# Fitting a minibinder to a barstar family protein

A phenylalanine sits in a helix near the C-terminus of the target, a barstar family protein from Bradyrhizobium. Along with a proline and nearby alanines, its aromatic ring forms a nonpolar patch beside the target's N-terminal strands. A 67-residue minibinder is modelled against both features.

Target sequence: MVRHKEALTLVEMSDSDFCEYGWKLARDDPATSVRFVRGRKMRTLAGVFDEFSAACQFPYYFGENYAALAECLGDLDWLNSSRFVLMISGFSELLAEEPVEMAALGRALATSIDEYNRSRQTSESAKSLFRVVVNGAAPHDVNQRSFFAAVATA

Starting binder: MRRFKVSVYAGDEEIVVYIEIDEEEIEAEDVLLDVMELFSDSEDIRTVEVFEVVDGEEVFSFRVELV

Backbone model:
């Protein structure tokens, strides 16, 4: 039996089109929550934790580390939805000041996707319920490749 | 807006990456190359297939077999 993994979508569009793309997903499906995180605000790891926490409404006691991030993103029960889409804009700026952290962030997201999907899985072959949509990718970038490979294989 | 589905077959897994581009002159081969860069360190890949998704229907474009 072939295991199916489809968490990753890469797009190239203007910021305004990206915003509409994400809101259309939420309008078209009330069971889907859509949250935007901005690469411009996430040039450092501290920025990543702040942006994710604010955008996804993490509990006030969020610990600001990878384990806490994976736990919160793998949960998301407070959003009251059965599907989740994380929209990442300005991807070229993500961790631009700390590029060595890209692989670890990718792994934390992969862990989150796996946990989210498992906690909501039906009796049939599961499709990815947690999806990541990235605007402005440069797949030839070594650090971006490690991030995308981790997310795509979740 | 053009949407592609790229299926990467590695071991017992099918890994799907969707690509959406607002560009009419993009070719399926360019899409495949971009996705293959994501897996440039992998040695498990056997097959990569590219489909263009038109009105929700997957239209096969081409396949590459890797050794």
């Amino acid at each position: 039996m072939v295991r199916h993994k489809e968490a990753l979508t890469l797009v190239e569009m203007s910021d305004s089109d990206f915003c509409e793309y994400g809101w259309k997903l939420a309008r078209d499906d009330p069971a889907t929550s859509v949250r935007f995180v901005r690469g411009r605000k996430m040039r450092t790891l501290a920025g990543v934790f702040d942006e994710f926490s604010a955008a996804c409404q993490f509990p006030y006691y969020f610990g600001e580390n990878y384990a806490a991030l994976a736990e919160c993103l793998g949960d998301l029960d407070w959003l009251n939805s059965s599907r989740f889409v994380l929209m990442i804009s300005g991807f070229s700026e993500l961790l631009a000041e700390e590029p060595v952290e890209m692989a670890a962030l990718g792994r934390a997201l992969a862990t989150s996707i796996d946990e989210y999907n498992r906690s909501r899985q039906t009796s049939e072959s599961a499709k990815s319920l947690f999806r990541v949509v990235v605007n402005g990718a440069a797949p030839h970038d070594v650090n971006q490749r490690s991030f995308f490979a981790a997310v795509a294989t979740a | 807006m053009r949407r592609f589905k790229v299926s990467v077959y590695a071991g017992d897994e099918e890994i799907v990456v969707y690509i959406e581009i607002d560009e009419e002159e993009i070719e399926a081969e360019d899409v495949l190359l971009d996705v293959m860069e994501l897996f440039s360190d992998s040695e498990d890949i056997r097959t990569v297939e590219v489909f263009e998704v038109v009105d929700g229907e997957e239209v096969f474009s081409f396949r590459v077999e890797l050794v």

In the starting model, the binder's second strand pairs with the target's backbone between Arg3 and Glu12. The binder's first helix covers that phenylalanine, Phe148, as well as target Pro139 and Ala152. All structures and binding effects here are computed, not measured, so they may be mistaken. Each design is made from the running best and compared with it.

## 1. I15E/D22K

Binder Ile15, on the second strand, rests against target Ala152 and Thr153, while binder Asp22 lies in a loop near the like charge of target Asp17. The design scores far below the start, with no reliable bound arrangement. Putting a charge at the nonpolar contact of position 15 may outweigh any help from the lysine, though the two changes cannot be separated.

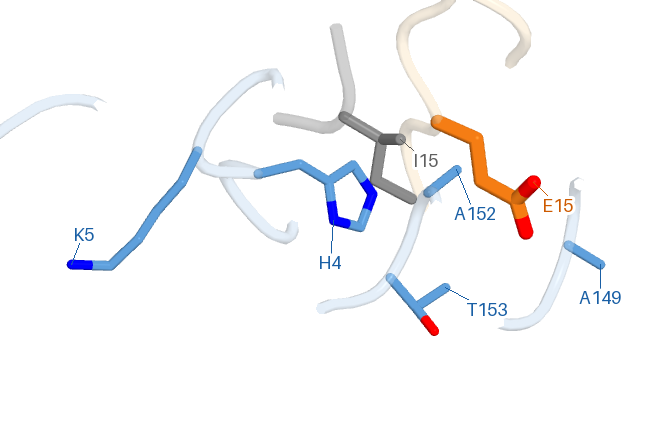
I15E near target Ala152 and Thr153, with the old side chain in gray, the new one in orange and target residues in blue. Only one of the repeated predictions is pictured each time, with dashes for its possible hydrogen bonds; some don't hold up in repeat predictions, and the text doesn't count them.

## 2. R3M/I15Q

Binder Arg3, on the first strand, only grazes target Tyr21, and its replacement comes with another change at Ile15, beside target Ala152 and Thr153. The modelled interaction gets much weaker, and the binder's placement becomes uncertain. Even an uncharged polar group may suit position 15 poorly, although R3M could share the blame.

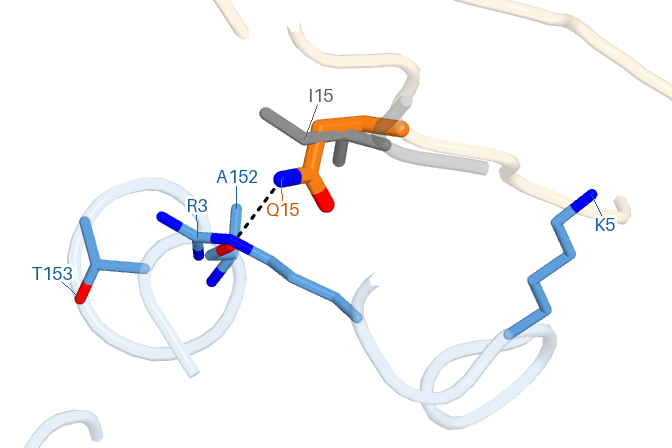
I15Q with target Arg3, Lys5, Ala152 and Thr153.

## 3. V16K/I19T

Both changes fall on the pairing strand. Binder Val16 touches target His4 and Glu6 and makes a backbone hydrogen bond with Lys5, while binder Ile19 leans on target Leu10. This pair scores far below the start and leaves no dependable model of the complex. Losing nonpolar packing at either position is a plausible cause.

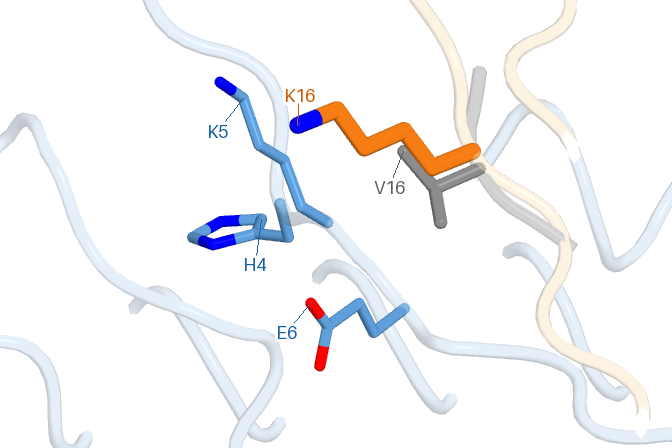
V16K beside target His4, Lys5 and Glu6.

## 4. E13Q/I15V

Binder Glu13 begins the second strand with salt bridges to target Arg3 and Lys5. Glutamine removes its charge, and valine trims a carbon from Ile15, which meets target Ala152 and Thr153. The result scores below the start, and its docking is uncertain. Lost charge attraction, looser packing or both could account for it.

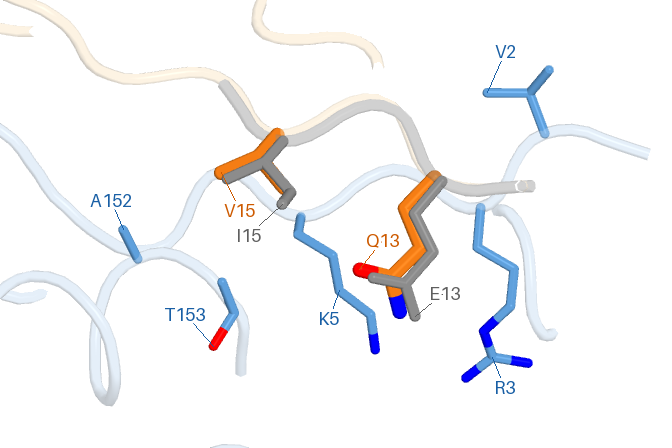
E13Q and I15V with target Arg3, Lys5, Ala152 and Thr153.

## 5. E43P

Binder Glu43 sits in a loop and has no lasting contact with the target. With proline there, the design scores about level with the start, which remains the running best. Pro43 also stays clear of the target, and elsewhere binder Glu13 stops packing against target Lys5. The loop seems to tolerate a stiffer backbone without gaining from it.

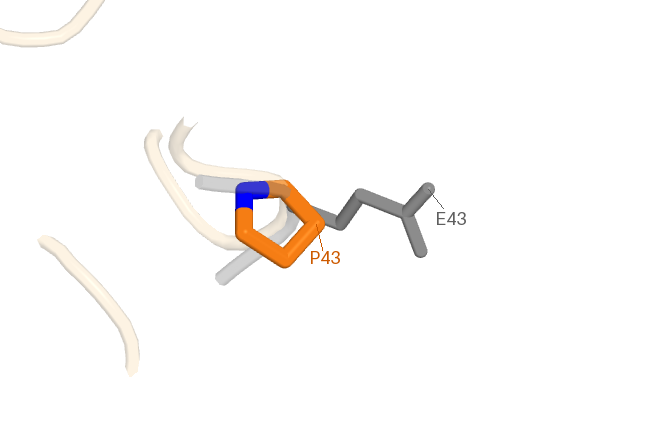
E43P, with no target residue near enough to show.

## 6. E14R/I15T

On the pairing strand, binder Glu14 makes backbone hydrogen bonds with target Arg3 and Lys5 and also bonds to His4. It changes together with Ile15, the neighbor of target Ala152 and Thr153. A much weaker modelled interaction follows, with no settled position for the binder. Threonine keeps isoleucine's branching but adds a hydroxyl, and arginine brings positive charge to an already basic stretch of the target. Either could be costly.

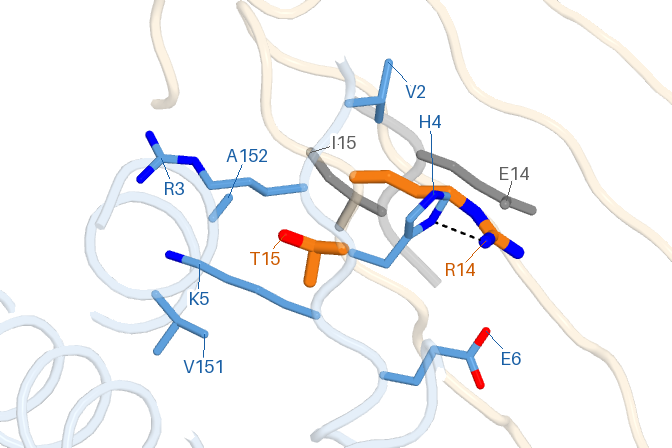
E14R and I15T near target Arg3, His4, Lys5 and Ala152.

## 7. I15L

Here binder Ile15 changes alone, so that its isomer leucine takes its place against target Ala152 and Thr153. The design scores far below the start and cannot be placed with confidence.

Since size and nonpolar character are preserved, shape is the likely issue. Isoleucine branches right next to the backbone, which favors strands, whereas leucine branches one carbon farther out. A need for isoleucine's particular shape, size and nonpolar surface would also fit the losses in the designs carrying glutamate, glutamine, valine and threonine.

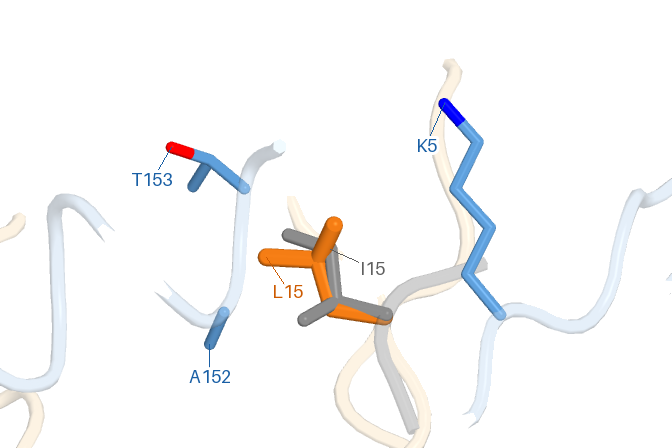
I15L with target Lys5, Ala152 and Thr153.

## 8. Y18E

Binder Tyr18 lies over target Thr9, and its backbone pairs with target Leu8 and Leu10. Glutamate makes the modelled interaction much weaker. No trustworthy complex emerges, but one possible reason is that the new negative charge is unwelcome near target Glu6.

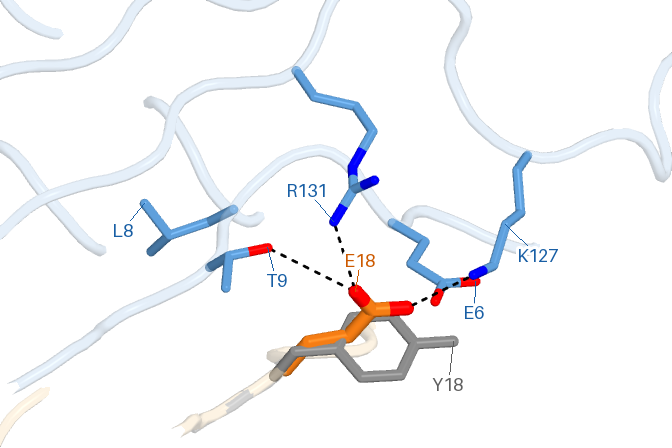
Y18E among target Glu6, Leu8, Thr9, Lys127 and Arg131.

## 9. E14I

This change removes the carboxylate of binder Glu14, the strand residue that hydrogen bonds to target His4. The modelled interaction holds about steady, and the change is not kept. Ile14 preserves the backbone bonds to target Arg3 and Lys5 and nestles against Val2 and His4, while binder Asp12 loses its backbone bond to target Arg3. The new packing may roughly offset the lost hydrogen bonds.

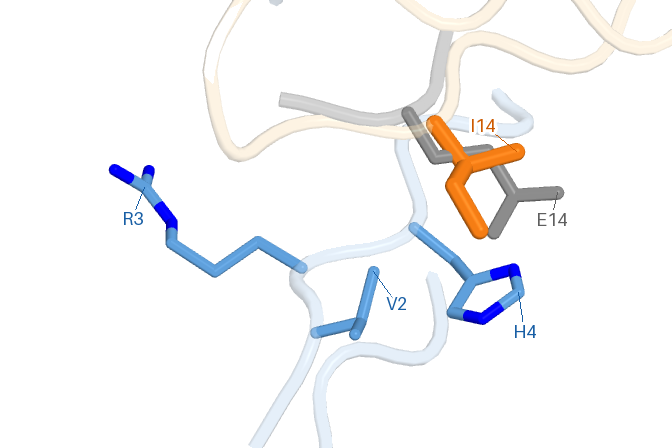
E14I beside target Val2, Arg3 and His4.

## 10. L38Q

Binder Leu38 reaches from the first helix onto target Pro139 and Phe148. With glutamine in its place, the design scores far below the start and has no well-defined binding mode. An amide pressed against these rings would probably give up water without finding hydrogen bond partners in return.

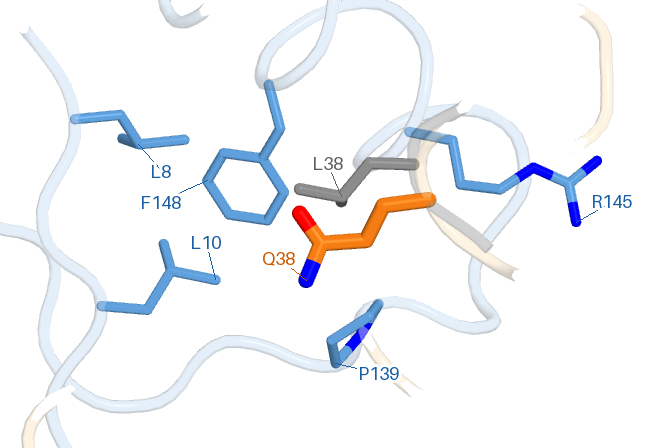
L38Q overlaid on the earlier design's pose, near target Leu10, Pro139 and Phe148.

## 11. Y18P

Proline replaces binder Tyr18, which covers target Thr9 and forms backbone bonds with Leu8 and Leu10. The modelled interaction gets much stronger, and this design becomes the running best.

Pro18 touches target Glu6 and Thr9 and keeps the backbone bond with Leu10. The bond with target Leu8 disappears, consistent with proline having no amide hydrogen. Binder Val17 and Ile19 also lose their packing against target Leu8 and Leu10, respectively, and binder Glu20 loses its hydrogen bond to target Tyr21.

The contacts alone do not explain the gain. Proline usually disrupts strands, but here its ring may hold the backbone in a shape that suits the target, something glutamate could not do.

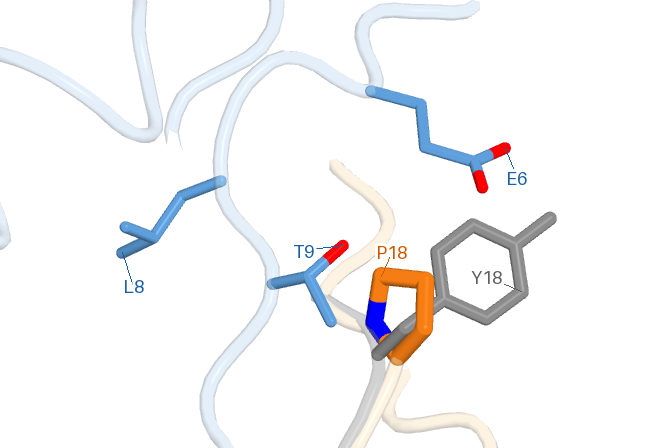
Y18P with target Glu6, Leu8 and Thr9.

## 12. I21F/E37I

With Y18P in place, binder Ile21 on the second strand just brushes target Glu12, and binder Glu37 on the helix makes only light contact with target Arg145. The double change scores far below the running best, leaving the bound geometry unresolved. The bulky phenylalanine might disturb the binder's own packing, or isoleucine might be a poor neighbor for the target's arginine.

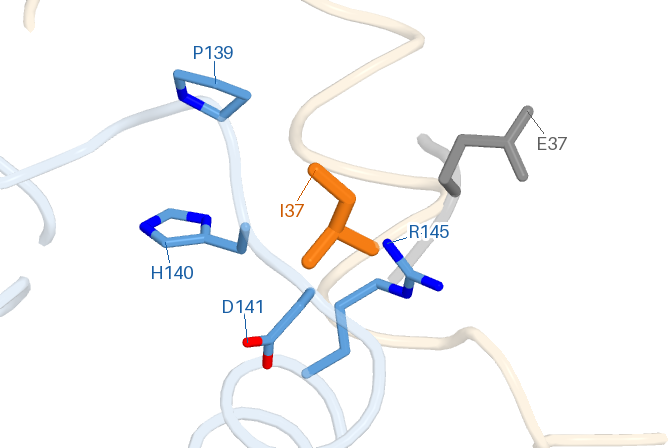
E37I superimposed on the earlier design's pose, with target Pro139, His140, Asp141 and Arg145.

## 13. I19V

Binder Ile19, now only skimming target Leu10, is shortened to valine. The design scores above the running best and takes over, carrying Y18P/I19V forward. Val19 touches target Leu10 just as lightly, and binder Glu13 loses its packing and salt bridge with target Arg3, so the contacts offer no clear explanation. A smaller residue that is still nonpolar and strand-friendly may simply fit better beside Pro18.

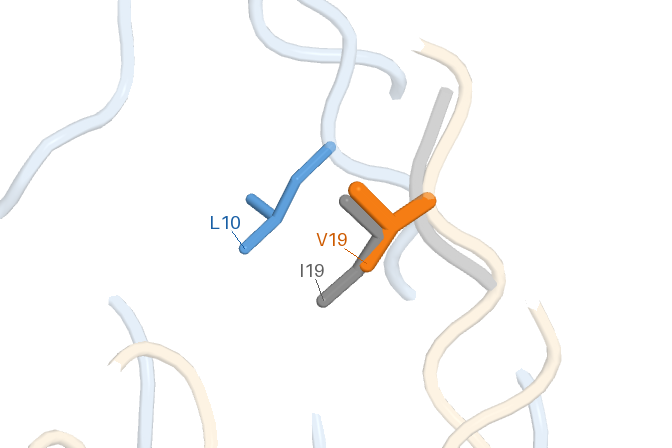
I19V next to target Leu10.

## 14. V19D/L38D

Aspartate replaces both binder Val19, at the edge of target Leu10, and binder Leu38, which lies on target Pro139 and Phe148. The modelled interaction becomes far weaker, with no convincing placement of the binder. Burying charge against nonpolar surface is a likely cost, and aspartate is also a poor fit for most strands and helix interiors. The share of each change is unknown.

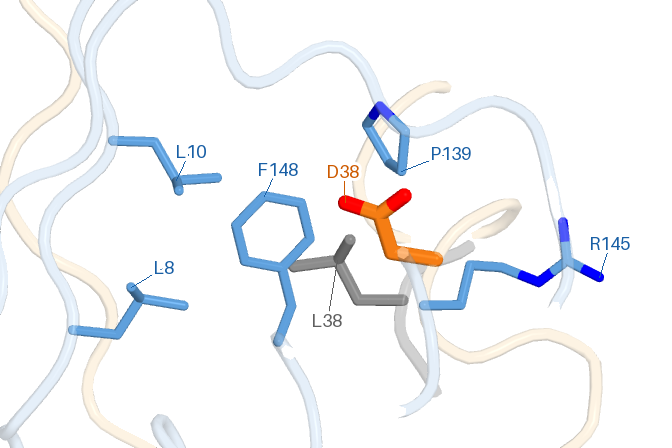
L38D laid over the earlier design's pose, near target Leu10, Pro139 and Phe148.

## 15. E37Q

In the running best, binder Glu37 forms a salt bridge from the helix to target Arg145. Its neutral counterpart scores about the same and is not adopted. Gln37 gives up the bridge and rests against target His140, suggesting that the charge pair is either a minor contributor or a replaceable one.

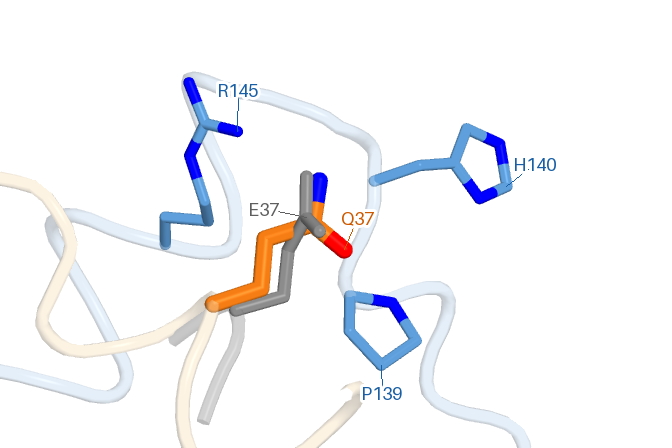
E37Q with target Pro139, His140 and Arg145.

## 16. L38I/E52D

Binder Leu38 contacts target Pro139 and Phe148, while binder Glu52, on the third strand, has no regular partner on the target. Together the changes make the modelled interaction stronger, and both join Y18P/I19V in the running best.

Ile38 stays on target Phe148 and trades Pro139 for Ala149, while Asp52 remains off the interface. A better nonpolar fit at position 38 is a reasonable inference, in line with the losses in designs with glutamine or aspartate there. Still, neither change is tested alone, so the credit belongs to the pair.

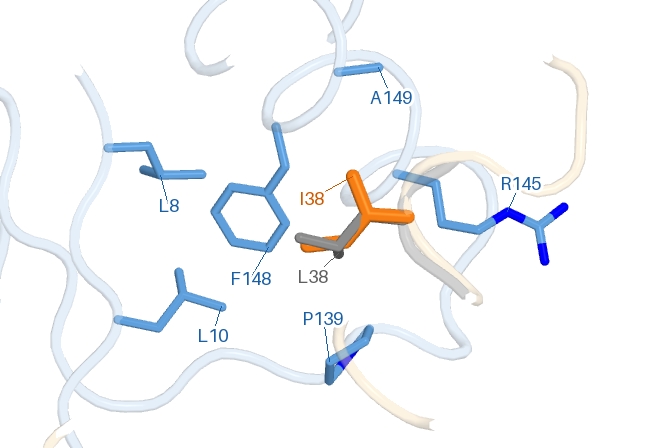
L38I among target Pro139, Phe148 and Ala149.

## 17. D22E

Binder Asp22, in the loop after the pairing strand, makes a backbone bond with target Glu12, touches Met13 and sits near the negative charge of Asp17. Lengthening it leaves the modelled interaction essentially unchanged, so aspartate stays. Glu22 keeps those contacts and adds packing against target Asp17 and a hydrogen bond to the backbone of target Ser14. The like charges remain close, which may cancel any benefit.

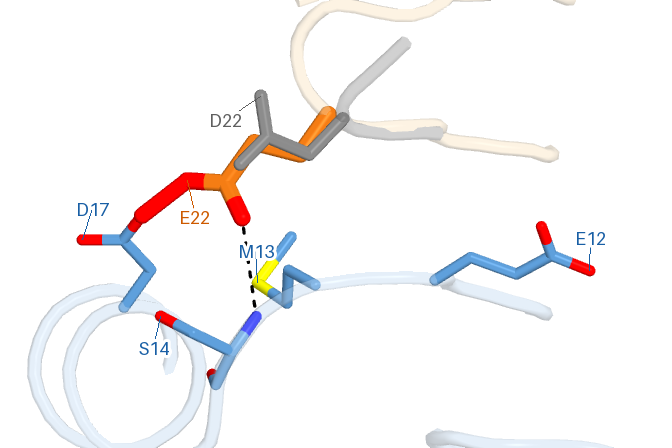
D22E with target Glu12, Met13, Ser14 and Asp17.

## 18. M36L

Binder Met36 belongs to the first helix but makes no consistent contact with the target. The leucine version scores below the running best. Leu36 does not engage the target either, so contacts do not account for the drop. The cause may lie in how the helix packs within the binder.

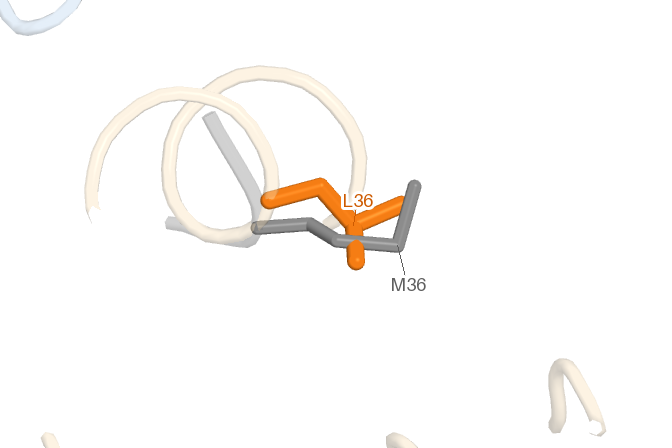
M36L, with no target residue within drawing distance.

## 19. D22E/E25G

The change at binder Asp22, next to target Glu12, Met13 and Asp17, returns alongside glycine at binder Glu25, a loop residue with no stable target contact. This design scores far below the running best, and its docking is unreliable. Because D22E alone is neutral, the loss points to E25G or to the combination. Glycine may loosen the loop that links the pairing strand to the helix.

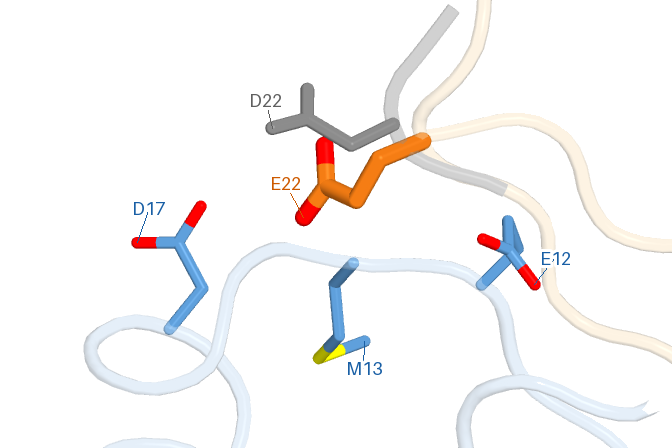
D22E near target Glu12, Met13 and Asp17.

## The resulting design

The overall best is design 16, which carries Y18P/I19V/L38I/E52D. It scores far above the start, and its interface is predicted with confidence.

Final binder: MRRFKVSVYAGDEEIVVPVEIDEEEIEAEDVLLDVMEIFSDSEDIRTVEVFDVVDGEEVFSFRVELV

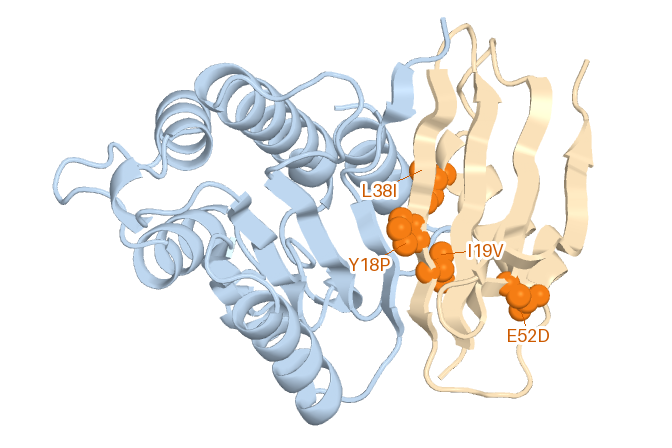
The whole final complex, with the target in pale blue, the binder in pale orange and the side chains that differ from the start as orange spheres.

## What this target wants from a binder

The predictions favor a strand whose backbone pairs with target Arg3, Lys5, Leu10 and Glu12. Along that binder strand, they prefer isoleucine at 15 against target Ala152 and Thr153, where even leucine fares badly. Proline at 18, over target Glu6 and Thr9, brings the largest predicted gain, and valine does better than isoleucine beside it at 19. Binder position 14 accepts either glutamate or isoleucine. The final model also retains binder Val16 against target His4 and Glu6, and binder Glu13 bridging to target Arg3 and Lys5, though neither position is tested alone.

On the binder's helix, the predictions favor a branched nonpolar side chain at 38 to cover target Phe148. The best design has isoleucine there, with binder Phe39 resting on target Ala149 and Ala152. The polar edges look more forgiving, taking aspartate or glutamate at binder position 22 and glutamate or glutamine at 37.

The models argue against polar or charged residues at binder positions 15, 19 and 38, although much of that evidence comes from paired changes, and against glutamate at 18. They also suggest leaving binder Met36 alone and keeping glycine out of position 25, since residues with no direct hold on the target may still support those that have one.